# Tuning a nanobody against a Brassica zinc-binding domain protein

The target is a reverse transcriptase zinc-binding domain-containing protein from Brassica, or possibly one domain of it: MATLASLHSNGTWLLPPARSDRQVEVQALLTTIHLTNEDDFYEWEIEGRVHQNYSIGMVYANLRVQGPAVTWCNIVWNKGGIPRHSFLTWLFVLNRCPTRDRIISWGLQTSPLCLFCNTAPESRNHLFFECPYTWNIWSVMALRCGITPERNWSRSLDQLHAMSSRSPKGILTLLCWQGCIYWSWSERNGRLHRNIFRSPESMSRFLDRQIRDRILSFREQNPRAMMQQWLS

The starting binder is a nanobody (VHH): QVQLVESGGGLVQAGGSLRLSCVVSGSVSSTFPVGWYRQAPGKQRELVAAIISSSFTGYVDSVKGRFTISKDNAKKTVYLQMNSLKPEDTADYFCNLLGYGGSYDDVWGQGTQVTVSS

Modelled complex:
Amino acid sequence: MATLASLHSNGTWLLPPARSDRQVEVQALLTTIHLTNEDDFYEWEIEGRVHQNYSIGMVYANLRVQGPAVTWCNIVWNKGGIPRHSFLTWLFVLNRCPTRDRIISWGLQTSPLCLFCNTAPESRNHLFFECPYTWNIWSVMALRCGITPERNWSRSLDQLHAMSSRSPKGILTLLCWQGCIYWSWSERNGRLHRNIFRSPESMSRFLDRQIRDRILSFREQNPRAMMQQWLS
Amino acid sequence: QVQLVESGGGLVQAGGSLRLSCVVSGSVSSTFPVGWYRQAPGKQRELVAAIISSSFTGYVDSVKGRFTISKDNAKKTVYLQMNSLKPEDTADYFCNLLGYGGSYDDVWGQGTQVTVSS
């Protein structure tokens, strides 16, 4: 079990240049484990052992928001969000996830190429959404939310920030955006560590199911309007 | 290499219908995602509709309920059925592969002109 103190002392920013493939692998795995969608039904697991009383939500409650990232708090930590999706999205807003460009800047040897397209360097901005794999998925999801998607990371943040995060359309859009980020990163890690691949069709079917299930779980928002938008 | 050929454009009266086709030839990935775009004179090309699968499609608001995107993987063809056409739909229409890894660079066809008279 990771404690708040252990994460704070290690991760005053897990900034130390990762010096081994094992450190990179642990960081990537911890990101993936922290972000499972099955917490509702069983006790939390890390390293194959069952742990209780600890969650990613408790971790990010103690992180300090700094500088430019304060601007984006309302699109990351919105009501109705899925905490583990919001946490990973926050790490990408801060550019703290171990994309291959960052791993190389730490002095480690790895291929620079995106695990989806294998044609361009992997970076946050490439993954979301210059990469054709993620762009294909996000472009259809965004259209279903009733927005015309931005492909560039910075423009997509500006677009989402300009939206009302409290309307059914805004809530749906942020769910889809964060879900796309979360499950794309999960897919990327599956390719990297387990050599397991999902097609865009398989991923889109999975995402559609996840979005529908989340919409139907709302009590205080307007799930009928969100579902009507999603299904239109 | 990979080529895209759009067809099915023409002149139609407002309220009419057209069906655009985009035939993909050459080596493409096992996935076959396509976006339909349009470009009115003096304007930038804009995304109109996109398809990953028959159950996962998306449309801009201005065409929802009027346009339907579909594909036939066996024929390597993507369609855009355009109903209840309006003069503001007048544009050159292009398809583009939203391809992934092993796909060729972004490839555009010559487009097909749609003109909707009032």

The site is mostly helical. From the binder's CDR2 loop, Ile52 and Phe56 lie against a patch around target Val140, while Pro33 of CDR1 and Leu98 of CDR3 meet target Asn136. Binder framework residues Leu47 and Lys64 reach target Leu143.

Every structure and binding outcome here is computed rather than measured. Numbering runs sequentially along each chain, without an antibody scheme. Each candidate mutates the current lead, initially the starting binder.

## Along the helix bearing target Trp135 and Val140

What follows from changing leucine 98 to phenylalanine in CDR3?

Result: The candidate ranks better and becomes the current lead. Both side chains rest against target Trp135 and Asn136. Since the partners are unchanged, the gain plausibly comes from a flat aromatic ring fitting that surface more closely than branched leucine.

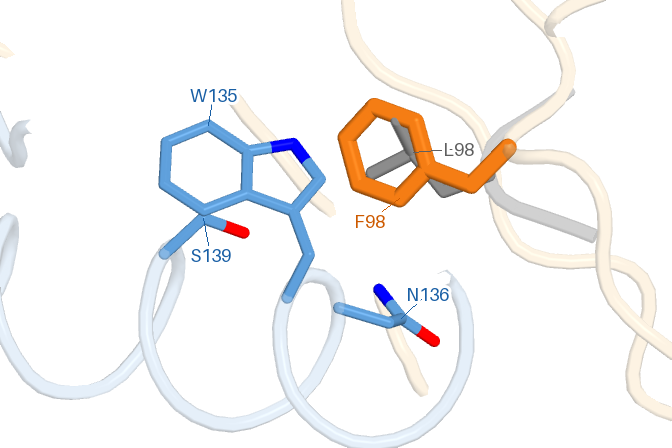
Leucine 98 to phenylalanine, with the old side chain gray, the new one orange, and target Trp135, Asn136 and Ser139 blue. The close-ups each come from a single predicted structure, whose polar contacts are dashed; the text counts only contacts that most of the models share.

How does the binder fare with isoleucine 52 to serine, threonine 57 to isoleucine and phenylalanine 98 to glutamine?

Result: Predicted affinity decreases sharply, and the lead stands. Ile52 spans target Asn136, Ile137, Val140, Pro200, Glu201 and Ser204, whereas serine keeps only Val140. Position 57 loses its backbone hydrogen bond to target Arg144, and Gln98 trades the ring's packing for a hydrogen bond to target Ser139. Binder Phe56 also loses contacts. Reduced nonpolar packing probably outweighs a new salt bridge from binder Asp61 to target Lys169, though no single mutation can be blamed.

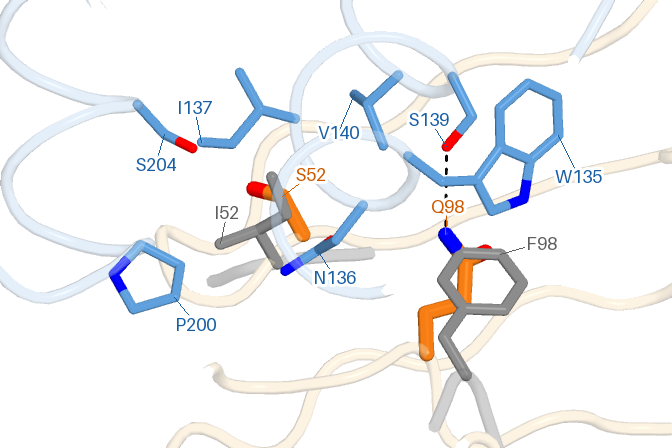
Isoleucine 52 to serine and phenylalanine 98 to glutamine, with target Trp135, Asn136, Ser139 and Val140.

What does phenylalanine 56 to leucine do in CDR2?

Result: It is predicted to be very harmful and is dropped. Phe56 lies among target Val140, Met141, Arg144, Ser204, Asp208 and Trp230. With leucine, the binder cannot be placed reliably. Hydrophobic character alone seems insufficient here without the ring's reach and shape.

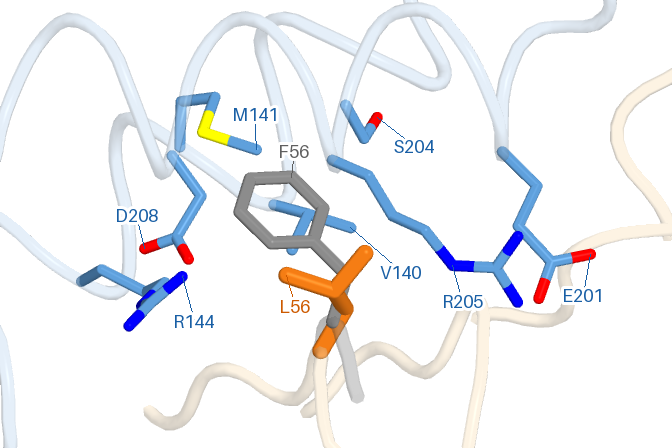
Phenylalanine 56 to leucine, with target Val140, Met141, Arg144 and Asp208.

What about threonine 31 to serine in CDR1, with phenylalanine 98 to isoleucine and tyrosine 104 to phenylalanine in CDR3?

Result: This candidate ranks far worse and is set aside. Ser31 turns a faint contact with target Glu201 into a hydrogen bond, Ile98 still meets target Trp135 and Asn136, and position 104 loses its light touch on target Glu130 and Pro132. These modest changes do not explain so large a drop.

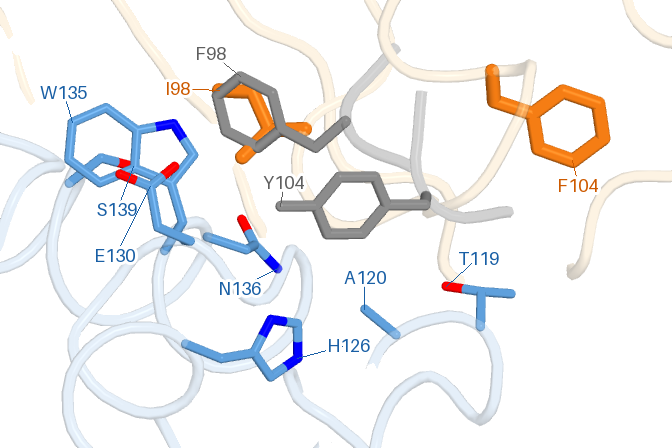
Phenylalanine 98 to isoleucine and tyrosine 104 to phenylalanine, with target Glu130, Trp135 and Asn136.

What happens when phenylalanine 56 to leucine joins threonine 57 to valine and serine 103 to valine?

Result: Predicted affinity decreases greatly, leaving the lead in place. Ser103 in CDR3 has no stable target contact to lose, and the new pose is too uncertain to interpret. Leu56 could account for the outcome, since it has a similar effect alone.

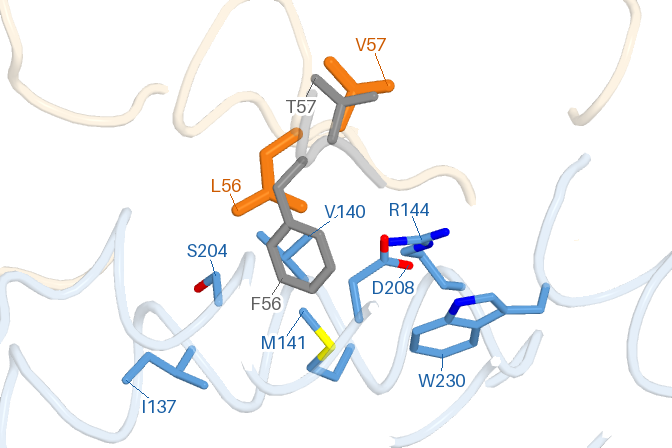
Phenylalanine 56 to leucine and threonine 57 to valine, with target Val140, Met141, Arg144 and Trp230.

## CDR1 and CDR2 near target Glu201

What does threonine 31 to serine do alone?

Result: It is predicted to be harmless but brings no gain, so the lead keeps threonine. Serine hydrogen-bonds to target Glu201, which threonine only grazes. That bond may merely replace those both groups would make with water.

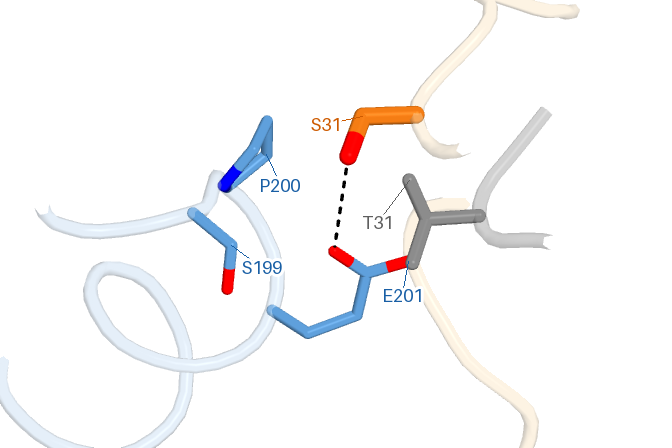
Threonine 31 to serine, with target Ser199, Pro200 and Glu201.

How do threonine 31 to tyrosine, isoleucine 52 to serine and phenylalanine 56 to leucine fare together?

Result: They rank far worse, and none is kept. Tyr31 gains packing against target Pro132, Tyr133 and Pro200, but Ser52 retains only target Val140, and Leu56 loses target Ser204, Asp208 and Trp230. The binder shifts, and its Lys64 loses a hydrogen bond to the backbone of target Leu143. The added CDR1 contact apparently cannot offset thinner packing at 52 and 56.

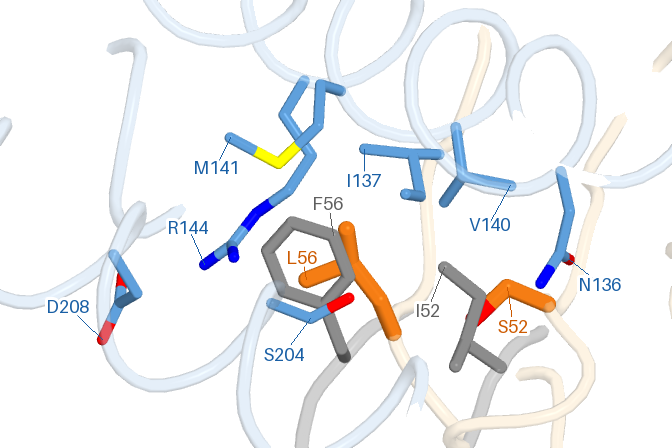
Phenylalanine 56 to leucine and isoleucine 52 to serine, with target Ile137, Val140, Met141 and Ser204.

## CDR2 beside target Leu143 and Arg144

What comes of isoleucine 51 to phenylalanine, phenylalanine 56 to tyrosine and tyrosine 59 to aspartate?

Result: The combination is predicted to be very harmful and is discarded. In the lead, Ile51 brushes target Asn136 and Val140, and Tyr59 brushes target Leu143. The candidate has no dependable pose. Extra bulk at 51, a buried hydroxyl at 56 or a charge at 59 could each be responsible.

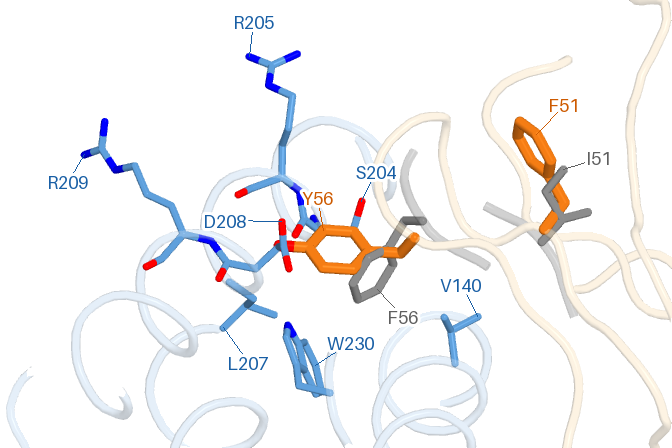
Phenylalanine 56 to tyrosine and isoleucine 51 to phenylalanine, laid onto the earlier pose, with target Val140, Asp208 and Trp230.

What is the effect of glycine 58 to serine?

Result: Predicted affinity decreases steeply, so glycine stays. Gly58 lightly touches target Val140, Leu143 and Arg144, and serine leaves the binder's placement uncertain. There may be no room for a side chain, or the backbone may need a shape that glycine adopts most easily.

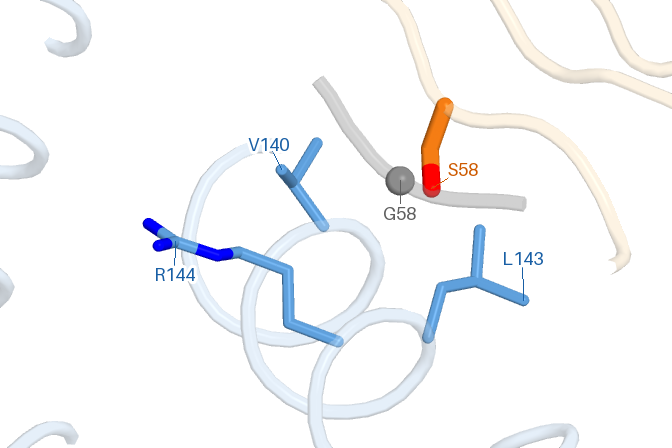
Glycine 58 to serine, with target Val140, Leu143 and Arg144.

And glycine 58 to leucine?

Result: This also ranks far worse and is dropped. Leucine might seem suited to target Val140 and Leu143, yet no reliable complex emerges. Losses with both a small polar and a larger nonpolar side chain point to space or backbone geometry more than polarity.

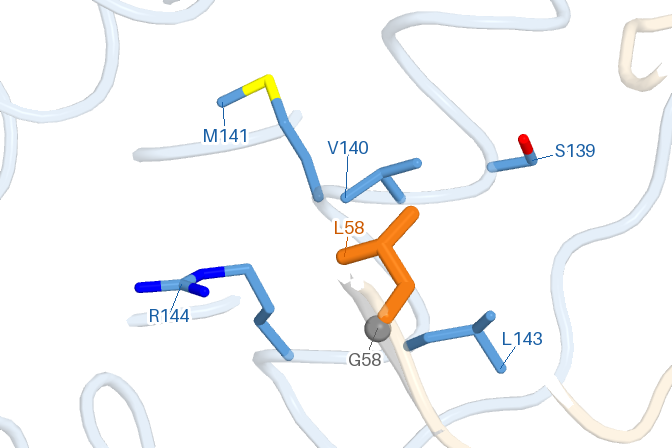
Glycine 58 to leucine, laid onto the earlier pose, with target Val140, Leu143 and Arg144.

## Across CDR2 and CDR3

What follows from threonine 57 to isoleucine, aspartate 105 to threonine and aspartate 106 to glutamate?

Result: Predicted affinity increases, and all three mutations join Phe98 in the current lead. Neither CDR3 aspartate has a steady target partner, but Thr105 grazes target Thr119 and Glu106 forms a salt bridge with target Arg151, perhaps through its longer reach. Position 57 gives up its backbone hydrogen bond to target Arg144.

Elsewhere, binder Pro33 gains target Pro200, binder Val60 meets target Thr148, and binder Tyr37 hydrogen-bonds to target Trp135, while binder Lys64 loses its hydrogen bond. The salt bridge is a plausible contributor, but this candidate does not isolate it.

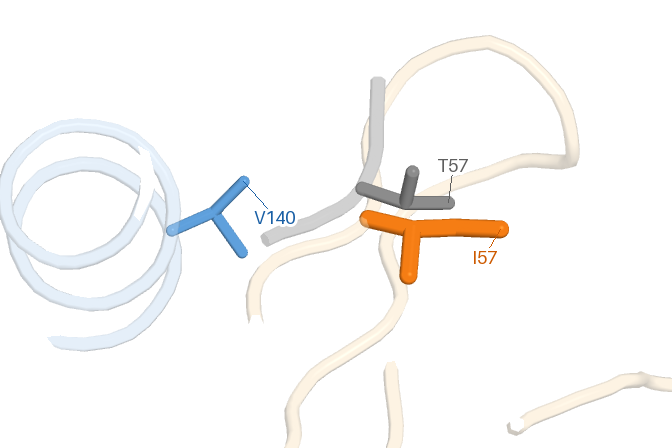
Threonine 57 to isoleucine, with target Val140.

How does the binder respond to isoleucine 52 to alanine, serine 53 to alanine and tyrosine 104 to glutamate?

Result: It ranks worse, and the lead is unchanged. Ala52 only skims the patch isoleucine covers, while Ala53 preserves contact with target Glu201. In the current lead, Tyr104 nestles against target Cys117, Pro132, Tyr133 and Pro200, a largely nonpolar surface that glutamate does not hold. Lost packing at 52, 104 or both probably explains the decline.

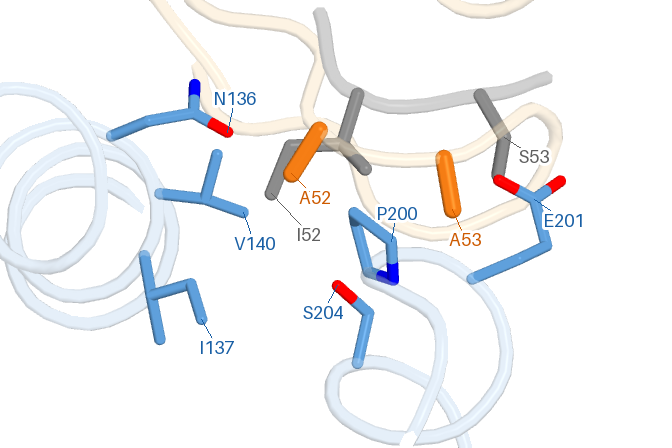
Isoleucine 52 to alanine and serine 53 to alanine, with target Asn136, Val140 and Glu201.

What does tyrosine 104 to phenylalanine do by itself?

Result: Predicted affinity is essentially unchanged, and tyrosine stays. The ring keeps target Cys117 and Tyr133, exchanging Pro132 and Pro200 for Phe116. The hydroxyl therefore appears dispensable.

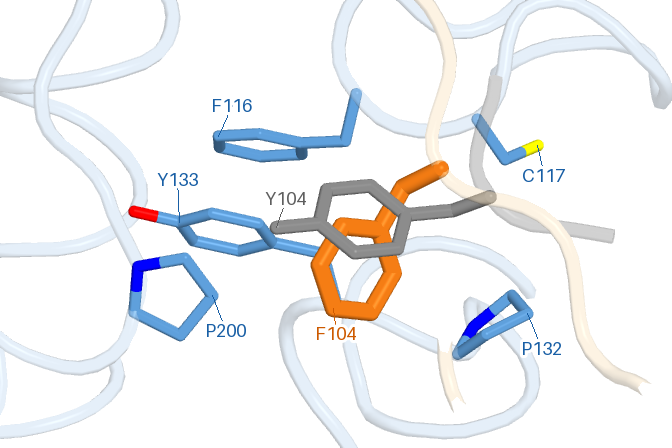
Tyrosine 104 to phenylalanine, with target Phe116, Cys117 and Tyr133.

What about isoleucine 52 to leucine, phenylalanine 98 to tryptophan and tyrosine 104 to tryptophan?

Result: The set is predicted to be harmful and is not adopted. Leu52 keeps only target Asn136 and Val140, Trp98 loses target Pro132 and Trp135, and Trp104 retains only target Cys117. Each keeps its chemical class yet loses partners, suggesting that shape matters, though their shares cannot be separated.

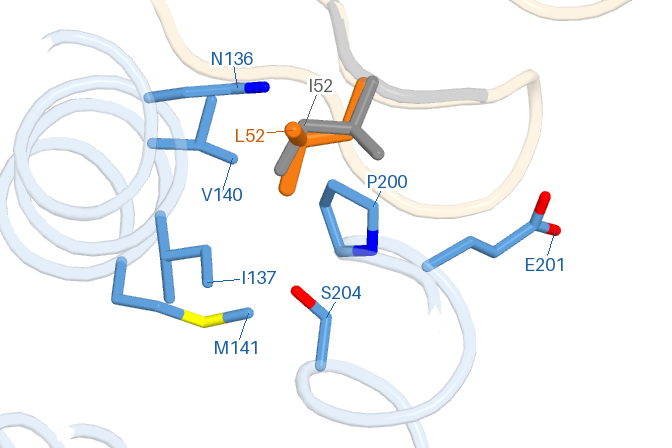
Isoleucine 52 to leucine, with target Asn136, Ile137, Val140 and Pro200.

What happens on reverting isoleucine 57 to threonine?

Result: The candidate ranks about the same, so the lead keeps isoleucine. The backbone hydrogen bond to target Arg144 returns, while binder Val60 loses target Thr148. This suggests that the earlier gain comes mainly from position 105, 106 or both.

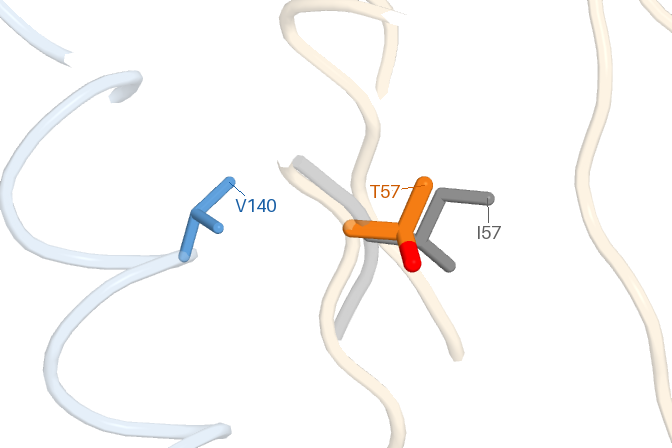
Isoleucine 57 to threonine, with target Val140.

## The whole interface

The best design carries Phe98, Ile57, Thr105 and Glu106, ranks far better than the start, and has a confidently predicted interface: QVQLVESGGGLVQAGGSLRLSCVVSGSVSSTFPVGWYRQAPGKQRELVAAIISSSFIGYVDSVKGRFTISKDNAKKTVYLQMNSLKPEDTADYFCNLFGYGGSYTEVWGQGTQVTVSS

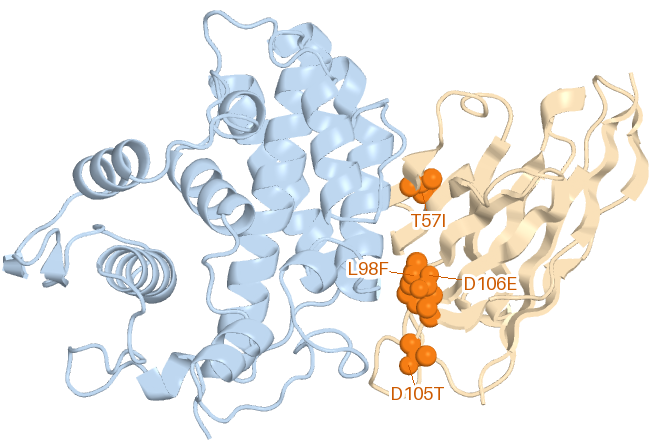
The final complex, with the target pale blue, the binder pale orange and side chains that differ from the start as orange spheres.

The predictions favor closely fitted nonpolar side chains along the target helix from Trp135 to Arg144. The clearest evidence supports phenylalanine at binder positions 56 and 98, with glycine at 58. Isoleucine at 52 also appears preferred, although it is only replaced alongside other mutations.

Around that core, the predictions favor Thr105 together with Glu106, which reaches target Arg151. They accept tyrosine or phenylalanine at 104, threonine or serine at 31, and threonine or isoleucine at 57. They argue against adding a side chain at 58, removing the ring at 56, trading broad packing for small or polar residues, and assuming that a larger ring will fit better.